# Side chains at an antibody interface with AdhR

The antibody Fv described here covers a mostly helical surface of AdhR, a bacterial aldehyde stress transcriptional regulator. The patch mixes tyrosines and aliphatic side chains with arginines and glutamates, and takes in neighboring loops. All structures and outcomes below are computed predictions, plausible but not verified by experiment.

Target sequence: MNIAQVAKQFGLTAATLRYYERVGLIPPVKRKESGIRDYDEEDIKWIEFIKCMRNAGLSIEALIEYTTLFTEGDRTVEARKNILADERQRLIEKRKEIDDTIKRLDTKIDDYDGKLRENEAKLKSRPKTESLHG

Starting antibody: VH: QVQLVQSGAEVKKPGASVKVSCKGSGYSIKYSIIHWVRQAPGQRLEWIGEIVPSTGDTKYNQKFKGRVTLTVDISASTAYMELSSLRSEDTAVYYCARLDVPPTDTLFMIWGQGTLVTVSS VL: DVVMTQSPLSLPVTPGEPASISCRSSQSAEVIEGEQQLNWYLQKPGQSPQLLIYGASNRASGVPDRFSGSGSGTDFTLKISRVEAEDVGVYYCMQSNPLQSTFGQGTKVEIK

The two are predicted to dock like this:
Amino acid sequence: MNIAQVAKQFGLTAATLRYYERVGLIPPVKRKESGIRDYDEEDIKWIEFIKCMRNAGLSIEALIEYTTLFTEGDRTVEARKNILADERQRLIEKRKEIDDTIKRLDTKIDDYDGKLRENEAKLKSRPKTESLHG
Amino acid sequence: QVQLVQSGAEVKKPGASVKVSCKGSGYSIKYSIIHWVRQAPGQRLEWIGEIVPSTGDTKYNQKFKGRVTLTVDISASTAYMELSSLRSEDTAVYYCARLDVPPTDTLFMIWGQGTLVTVSS
Amino acid sequence: DVVMTQSPLSLPVTPGEPASISCRSSQSAEVIEGEQQLNWYLQKPGQSPQLLIYGASNRASGVPDRFSGSGSGTDFTLKISRVEAEDVGVYYCMQSNPLQSTFGQGTKVEIK
């Protein structure tokens, strides 16, 4: 596949794909004799992997290090595993922050339900003209 | 927050050299492409060159080839531009800029504040 | 050497109206795998430049969709569909080839 086809498939620009290769986010892509990039099935899998991991929130820095170590071969397997483990831990910590925020919102929502009940009881002695929009 | 902070203004004599620094904060400059651009007073922008810190690869505008050297110190998150054999025509504001890809997968560029280099006798 | 010529060099505008800036290259802009090697930059008063358009027509991240680029070969255009007061400054086109990158003279856009 040429770069225009790959860019369209992944919702990227050709410049973004060239940047990916240039900074080491993906391994070098072979070229035809004309000098045009010729993406094979393994290149497509690599781009898909990078897009998936970035969408999951892995940092570009971690993914560049992962790709660099991968091209150095089997002696780096443990180092590559550690990069993924560190990024997994970072995402777990982020998840905890989100969960804690959701809990705080739940408490505030429950407080509003209580206050709404109190306000409805008070409205029995008043005209029904109040807006409940938040 | 990614930022580029450049070294302070410099005054040089013709024939001297100048080395401008560009320090990145936020995440490391290792994972970007650093461009250098200058602007003489009242003149257009002029591209000097670029460096890929992770590989050390450089590209220079042929106008400056032989007088400009781009380097990085990854541990200090700092890029450098050195221009030698200075002439009065080299008086300009020198910018560094960082080319990155944000989460949206379109290209993004962050610029330093600029460094005034004055070459006068 | 490649010469980049912008037109107009000064562009007074009324907010809310469209604006158009032309950029002509003395040699065809390089095409790398179907992408025109032409960028547009904006330098607002007293600020560093910022990238607006890359590859002739791709907006950089965070650039409003009122900015659009088009063109190929030697002739390129930047359009602003509805100018806002914050759009004032000097607009530059830039071509790249293997030997050099070259900016145009700039087009000063200002409110009249």
């Amino acid at each position: 596949m040429n770069i225009a086809q790959v860019a369209k498939q992944f919702g990227l620009t050709a410049a973004t794909l060239r940047y990916y290769e240039r900074v080491g986010l993906i391994p070098p892509v072979k070229r035809k004799e004309s000098g045009i990039r010729d993406y094979d099935e393994e290149d497509i899998k690599w781009i898909e992997f990078i897009k998936c991991m970035r969408n999951a929130g892995l940092s570009i820095e971690a993914l560049i290090e992962y790709t660099t170590l991968f091209t150095e071969g089997d002696r780096t397997v443990e180092a590559r595993k550690n990069i993924l483990a560190d990024e997994r831990q970072r995402l777990i910590e982020k998840r905890k922050e989100i969960d804690d925020t959701i809990k705080r919102l739940d408490t505030k929502i429950d407080d509003y339900d209580g206050k709404l009940r109190e306000n409805e009881a008070k409205l029995k002695s008043r005209p029904k003209t109040e807006s409940l929009h938040g | 927050q990614v930022q580029l902070v450049q070294s302070g203004a410099e005054v040089k004599k013709p024939g001297a050299s100048v080395k401008v620094s560009c320090k990145g904060s936020g995440y490391s400059i290792k994972y970007s492409i650093i461009h250098w651009v200058r602007q003489a007073p009242g003149q257009r922008l002029e591209w000097i060159g670029e460096i890929v810190p992770s590989t050390g690869d450089t590209k220079y505008n042929q106008k400056f080839k032989g007088r400009v050297t781009l380097t990085v110190d990854i541990s200090a998150s700092t890029a450098y531009m050195e221009l030698s054999s200075l002439r009065s025509e080299d008086t300009a504001v020198y910018y560094c800029a960082r080319l990155d890809v944000p989460p949206t997968d379109t290209l993004f560029m962050i610029w330093g504040q600029g460094t005034l280099v004055t070459v006068s006798s | 050497d490649v010469v980049m010529t912008q037109s107009p060099l000064s562009l007074p505008v009324t907010p809310g109206e469209p604006a158009s800036i032309s950029c002509r290259s003395s040699q065809s802009a390089e095409v790398i795998e179907g992408e025109q090697q032409l960028n547009w930059y904006l330098q607002k008063p007293g600020q560093s430049p910022q990238l607006l358009i890359y590859g002739a027509s791709n907006r950089a991240s965070g650039v409003p969709d009122r900015f659009s680029g088009s063109g190929s070969g030697t002739d390129f255009t930047l359009k602003i569909s509805r100018v806002e007061a914050e759009d004032v400054g000097v607009y530059y086109c830039m071509q790249s080839n293997p030997l050099q990158s070259t900016f145009g003279q700039g087009t000063k856009v200002e409110i009249k």

Numbering runs sequentially along each chain. At the start, the heavy chain lies across target Y19, R22 and V23 and reaches target R54 and E61, while the light chain meets target T13, A15, R18 and R37. Each variant is made from, and compared with, the best design so far, called the parent.

## CDR-H3 and CDR-H2

What happens when heavy-chain P102->G and T106->S are made together? The pair is predicted to be highly beneficial, and both mutations are carried forward. Heavy-chain G102 keeps the backbone hydrogen bond that proline makes to target R54, while position 106 gives up a marginal contact with target T16. Nearby, heavy-chain V101 shifts its packing from target T16 to target R54, and light-chain Y54 loses a hydrogen bond to target T13. Removing a rigid proline may let the loop settle more comfortably, but neither mutation can be credited alone.

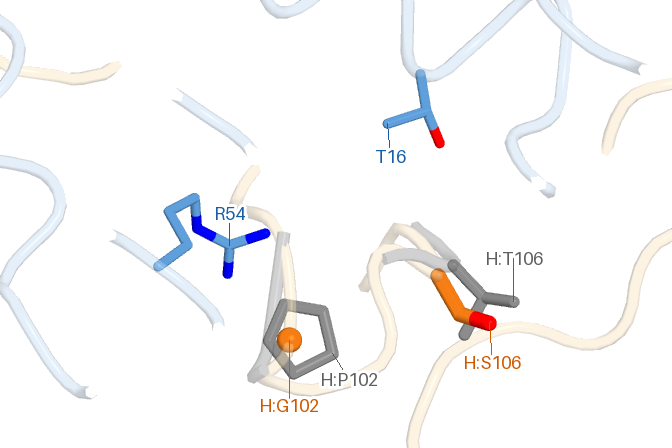
Heavy-chain P102->G and T106->S are shown near target T16 and R54, with old side chains in gray, new ones in orange and target residues in blue. Only one of the repeated predictions is pictured each time, with dashes for its possible hydrogen bonds; the discussion ignores those that don't recur across predictions.

How does heavy-chain L107->G fare? It is predicted to be very harmful, so the parent stays. The leucine rests against target A15 and Y19, whereas the glycine variant cannot be placed reliably on the target, leaving its contacts unknown. A reasonable inference is that the interface needs a hydrophobic side chain to fill this space.

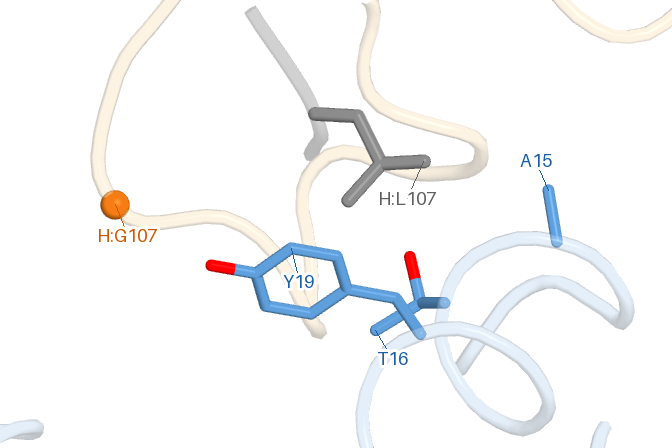
Heavy-chain L107->G is overlaid on the parent's pose, beside target A15, T16 and Y19.

What is the effect of heavy-chain S54->R, in CDR-H2? This mutation is predicted to be helpful and becomes part of the parent. Serine only grazes target R22 and V23, but arginine packs against V23 and forms a hydrogen bond to its backbone. The longer side chain probably covers surface that serine can scarcely reach.

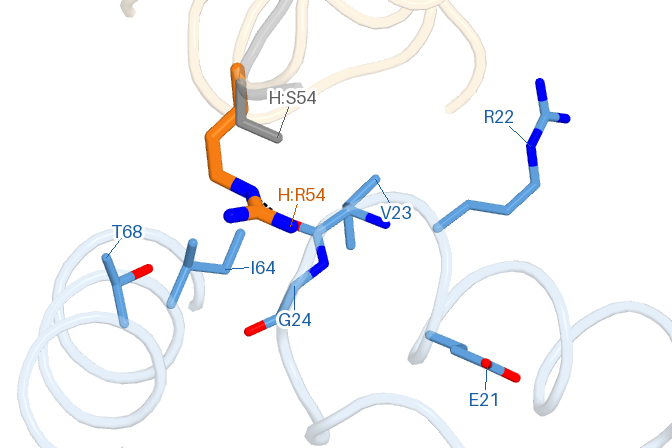
Heavy-chain S54->R appears among target E21, R22, V23, G24, I64 and T68.

## Around target A15, Y19 and R54

What follows from pairing heavy-chain L107->F with light-chain E33->Y? The combination is predicted to be neutral and is not kept. Phenylalanine preserves the packing on target A15 and Y19 and adds target T16. The tyrosine finds no stable contact, giving up the glutamate's packing on target I3, I36 and R37, along with its salt bridge and hydrogen bond to R37. Light-chain I32 also lets go of target R18. A gain at one site might offset a loss at the other, or both effects might be small.

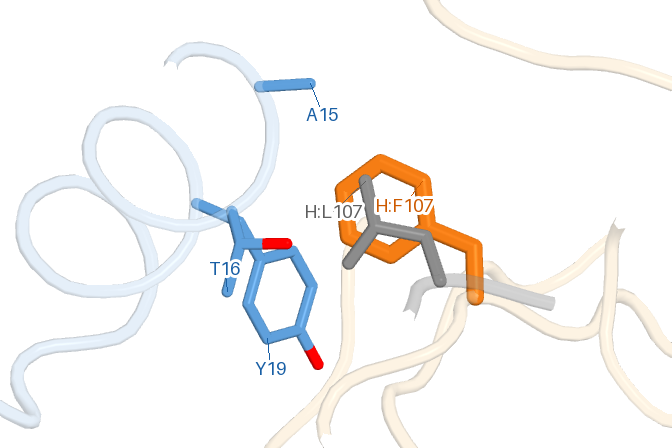
Heavy-chain L107->F is drawn with target A15, T16 and Y19.

Does heavy-chain L99->F change the picture? The mutation is predicted to be deleterious, and leucine is retained. Both residues pack against target Y19 and hydrogen-bond to it through their backbone, and the variant even regains the bond between light-chain Y54 and target T13. The contacts do not explain the result, though a rigid ring may fit less easily here.

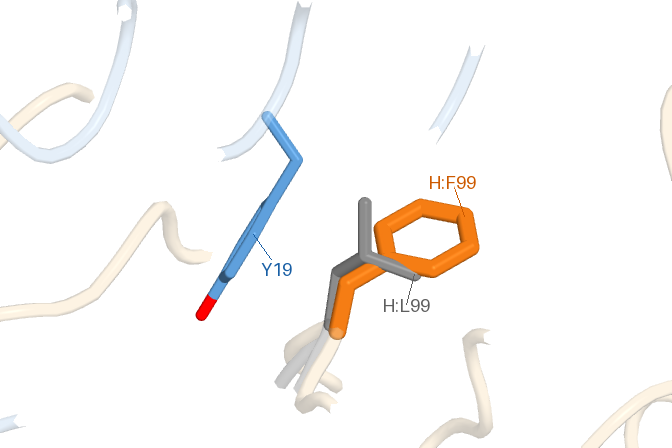
Heavy-chain L99->F sits next to target Y19.

What about light-chain Y54->R, at a framework position? It is predicted to be harmful, and the parent keeps its tyrosine. The aromatic ring lies against target A15, which arginine hardly reaches, and light-chain E33 also loses its packing on target I36. A flat ring probably covers alanine's small nonpolar surface better than a flexible, charged chain does.

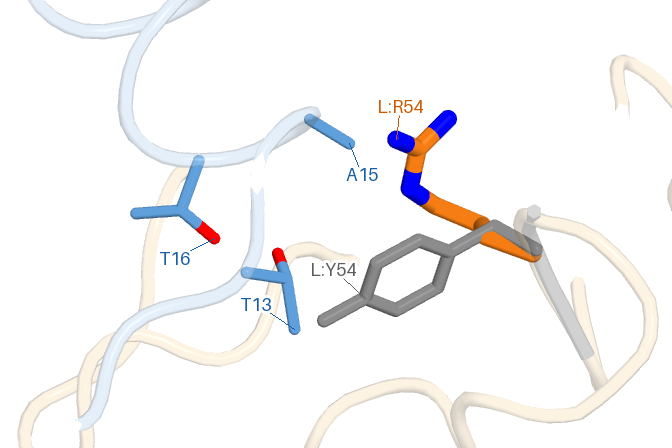
Light-chain Y54->R is shown with target T13, A15 and T16.

How does CDR-H3 respond to heavy-chain G102->N? The change is predicted to be harmless but offers no advantage, so glycine stays. The backbone hydrogen bond to target R54 persists, and heavy-chain D105 adds packing on target T16. Proline, glycine and asparagine all make that bond. If this position contributes to the earlier gain, the likely reason is the removal of proline, since asparagine serves about as well as glycine.

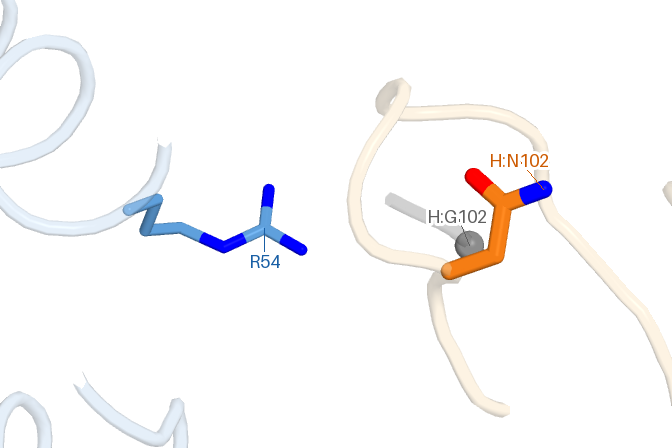
Heavy-chain G102->N lies beside target R54.

## CDR-H1 and target R22

What comes of making heavy-chain Y31->R and I33->Y at once? Together they are predicted to be strongly deleterious, and neither is kept. Arginine forms a salt bridge with target E61, packs on target I60 and bonds to target Y19 through its backbone, but the old contacts with target I64 and E65 disappear. At position 33, tyrosine hydrogen-bonds to target R22 while abandoning isoleucine's packing on target Y19 and V23. The salt bridge from heavy-chain K30 to target E65 and the backbone bond from heavy-chain L99 to target Y19 also go. The new polar contacts apparently cannot repay these losses, though the cost cannot be divided between the mutations.

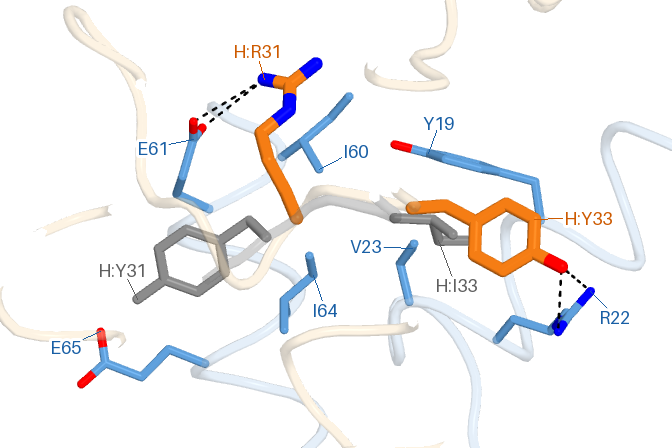
Heavy-chain Y31->R and I33->Y are drawn with target Y19, R22, V23, I60, E61, I64 and E65.

What does heavy-chain I33->K do as a single mutation? It is predicted to be very harmful, leaving the parent unchanged. Isoleucine packs against target Y19, R22 and V23, whereas lysine retains only R22 and puts a positive charge beside it. Heavy-chain K30 and Y31 also lose their hold on target E65, although Y31 picks up target V23. Charge repulsion probably adds to the lost hydrophobic packing, a loss shared by both replacements at position 33.

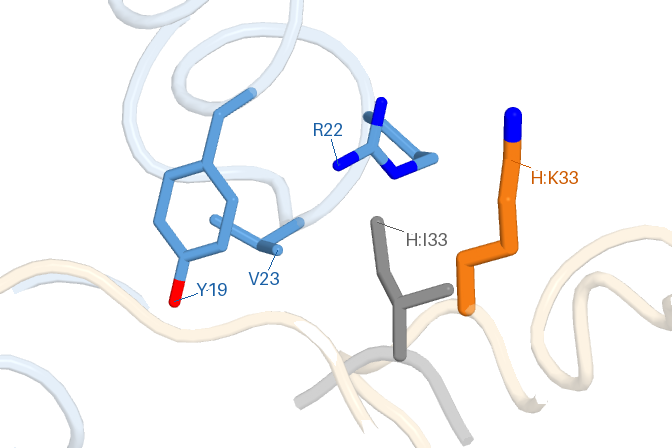
Heavy-chain I33->K faces target Y19, R22 and V23.

## Light-chain contacts and the heavy-chain loops

Does light-chain Q37->M, in CDR-L1, make a difference? This variant is predicted to be neutral and is set aside. Glutamine and methionine each just brush target R18, so exchanging a polar side chain for a nonpolar one of similar length seems to alter little.

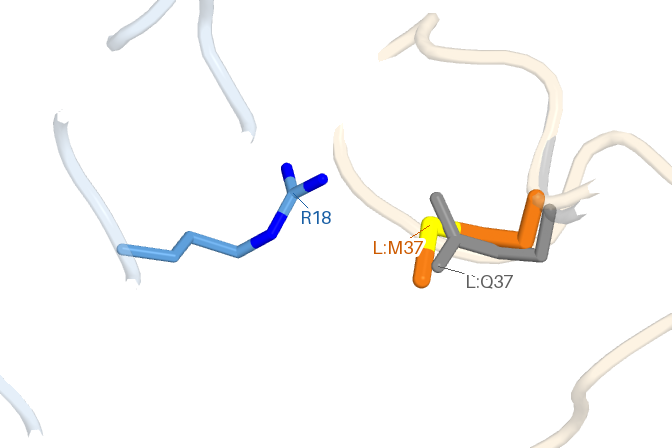
Light-chain Q37->M is shown near target R18.

How does heavy-chain R54->S work out alongside light-chain Y54->A? The pair is predicted to be highly deleterious, so both parent residues remain. Serine manages a hydrogen bond to the backbone of target V23 but lacks arginine's packing there, and alanine loses the tyrosine's contact with target A15. Heavy-chain L99 also drops its backbone bond to target Y19, and light-chain E35 its packing on target A14. Shrinking both side chains plausibly uncovers too much surface. That agrees with the single mutations at these positions, without showing which loss matters more.

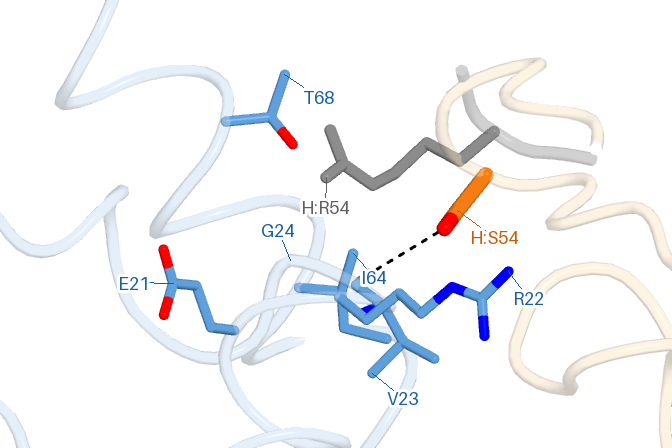
Heavy-chain R54->S appears with target E21, R22, V23, G24, I64 and T68.

What results from heavy-chain D100->I with light-chain N58->Q? These mutations are predicted to be harmful in combination and are not carried forward. Aspartate hydrogen-bonds to target Y19, while isoleucine, with no polar side-chain group, only skims it. Glutamine packs on target T13 as asparagine does. The missing hydrogen bond is the more visible explanation, but neither mutation is tested separately.

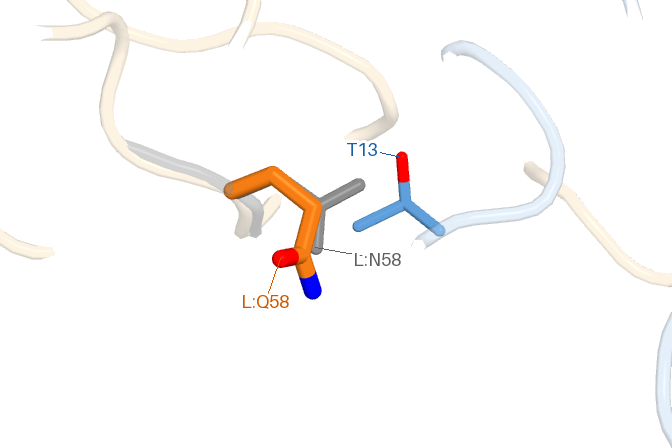
Light-chain N58->Q sits beside target T13.

What is the outcome of heavy-chain P103->Q? It is predicted to be harmless, with no gain to displace the parent. Either residue makes only glancing contact with target R54. Removing a proline from this loop is evidently not enough in itself to improve the design.

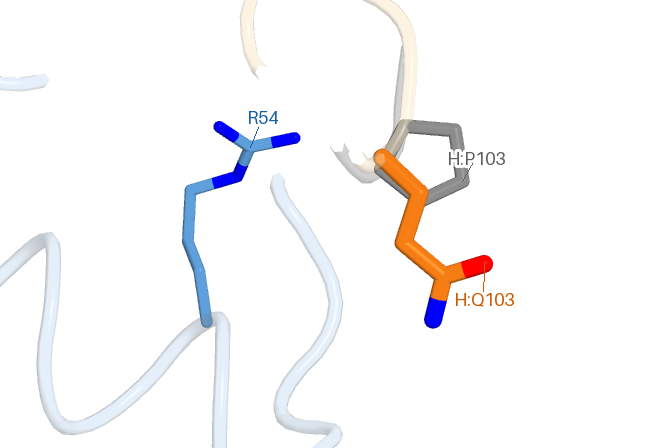
Heavy-chain P103->Q is drawn near target R54.

## Around target R18 and E61

How does light-chain V31->D affect the design? The mutation is predicted to be beneficial and joins the parent. Valine has no lasting contact with the target, whereas aspartate forms a salt bridge with target R18. Its neighbors adjust: light-chain I32 releases R18, and light-chain E35 loses a hydrogen bond to the backbone of target A15. Farther away, heavy-chain Y31 gains a backbone bond to target Y19 and heavy-chain D105 packs on target T16. Pairing a negative charge with the arginine is the likeliest source of the benefit.

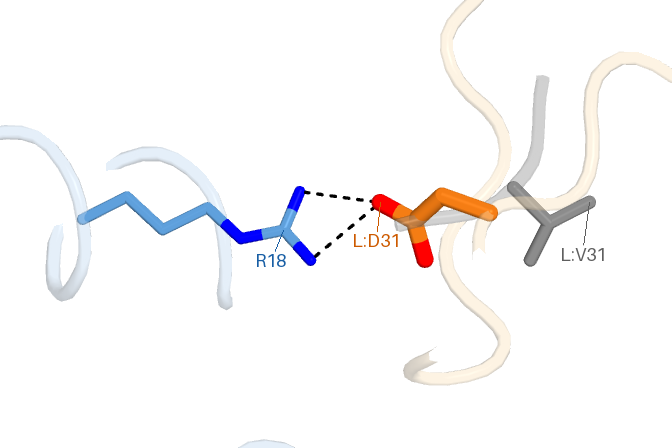
Light-chain V31->D is shown with target R18.

What happens nearby with light-chain Q37->F? The effect is predicted to be neutral, and glutamine stays. Phenylalanine packs against target R18, which glutamine only grazes, yet the added contact brings no clear advantage. Taken with the methionine variant, this suggests a tolerant position.

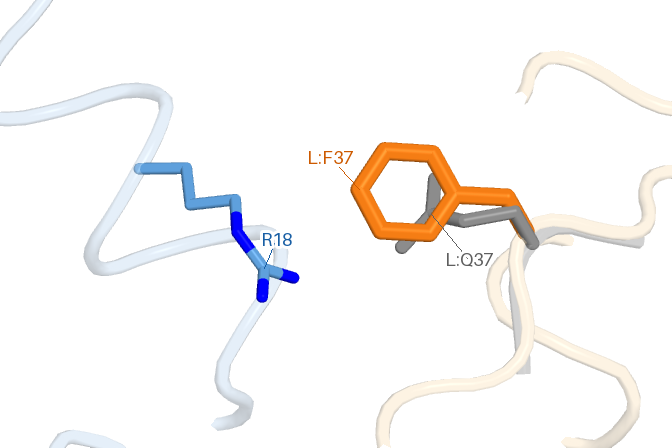
Light-chain Q37->F appears next to target R18.

What does removing a hydroxyl through heavy-chain Y31->F do? It is predicted to be harmless, though the variant is not adopted. The ring still packs on target E61 and I64. The tyrosine's contacts with target E65 and its backbone bond to target Y19 are lost, as is the salt bridge from heavy-chain K30 to E65. These links therefore seem dispensable while the ring remains.

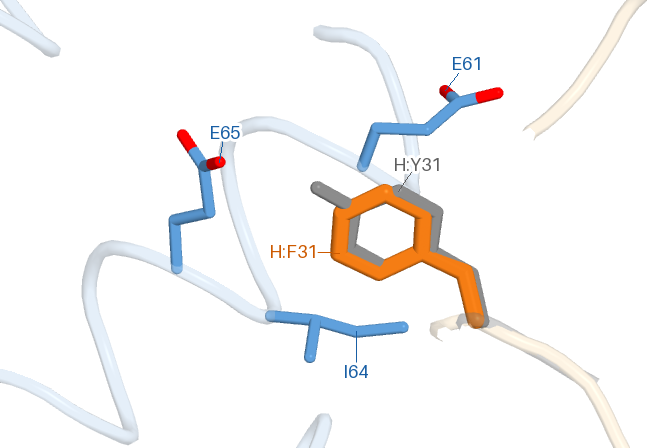
Heavy-chain Y31->F lies alongside target E61, I64 and E65.

How does heavy-chain S32->Y compare with the parent? It is predicted to be neutral, so serine is retained. Serine makes faint contact with target Y19 and V23, while tyrosine reaches target E61 with a hydrogen bond. Meanwhile, heavy-chain Y27 loses its packing on E61 and heavy-chain Y31 its backbone bond to Y19, so gains and losses may cancel.

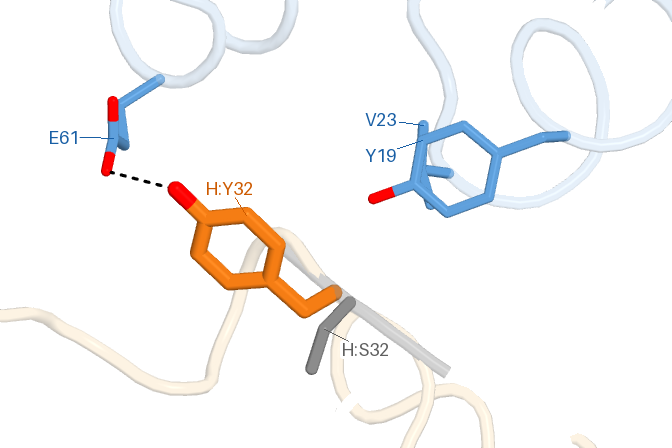
Heavy-chain S32->Y is drawn with target Y19, V23 and E61.

## The whole interface

The best design overall carries heavy-chain S54->R, P102->G and T106->S with light-chain V31->D. This set is predicted to be highly beneficial relative to the start, and its interface is modelled with confidence.

Final antibody: VH: QVQLVQSGAEVKKPGASVKVSCKGSGYSIKYSIIHWVRQAPGQRLEWIGEIVPRTGDTKYNQKFKGRVTLTVDISASTAYMELSSLRSEDTAVYYCARLDVGPTDSLFMIWGQGTLVTVSS VL: DVVMTQSPLSLPVTPGEPASISCRSSQSAEDIEGEQQLNWYLQKPGQSPQLLIYGASNRASGVPDRFSGSGSGTDFTLKISRVEAEDVGVYYCMQSNPLQSTFGQGTKVEIK

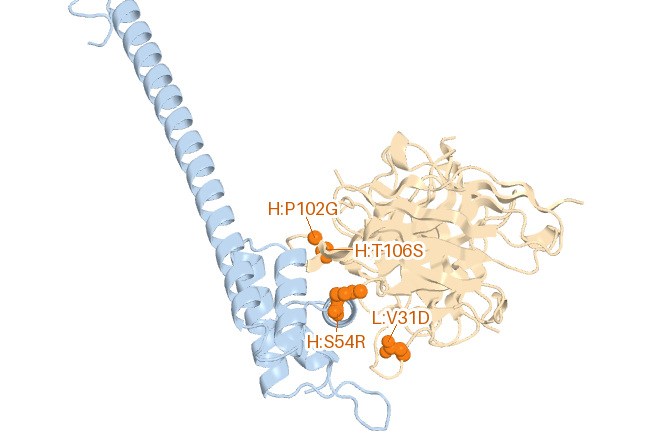
The whole complex shows AdhR in pale blue and the antibody in pale orange, with side chains that differ from the start as orange spheres.

The predictions favor a hydrophobic center around target A15, Y19 and V23. It is supplied by heavy-chain I33, L99, V101 and L107, with the ring of light-chain Y54 covering A15. Leucine is preferred to phenylalanine at heavy-chain 99, while heavy-chain 107 appears to need bulk and may accept a ring. Heavy-chain 54 favors the reach of arginine, which in the final model hydrogen-bonds to target T68 and the backbone of target V23. CDR-H3 does well with glycine or asparagine at 102, alongside serine at 106.

Around that center, the predictions favor acidic side chains facing the target's arginines. Light-chain D31 opposite target R18 has the most direct support. The final model also pairs light-chain E33 with target R18 and R37, heavy-chain E50 with target R22, and heavy-chain D105 with target R54, although no variant isolates their contributions. Light-chain 37 and heavy-chain 32 and 103 tolerate the replacements tried, and either tyrosine or phenylalanine serves at heavy-chain 31.

The changes to avoid, according to the predictions, are stripping away side chains that cover target A15, Y19 or V23, placing a positive charge at heavy-chain 33 or light-chain 54, and possibly removing the hydrogen bond from heavy-chain D100 to target Y19.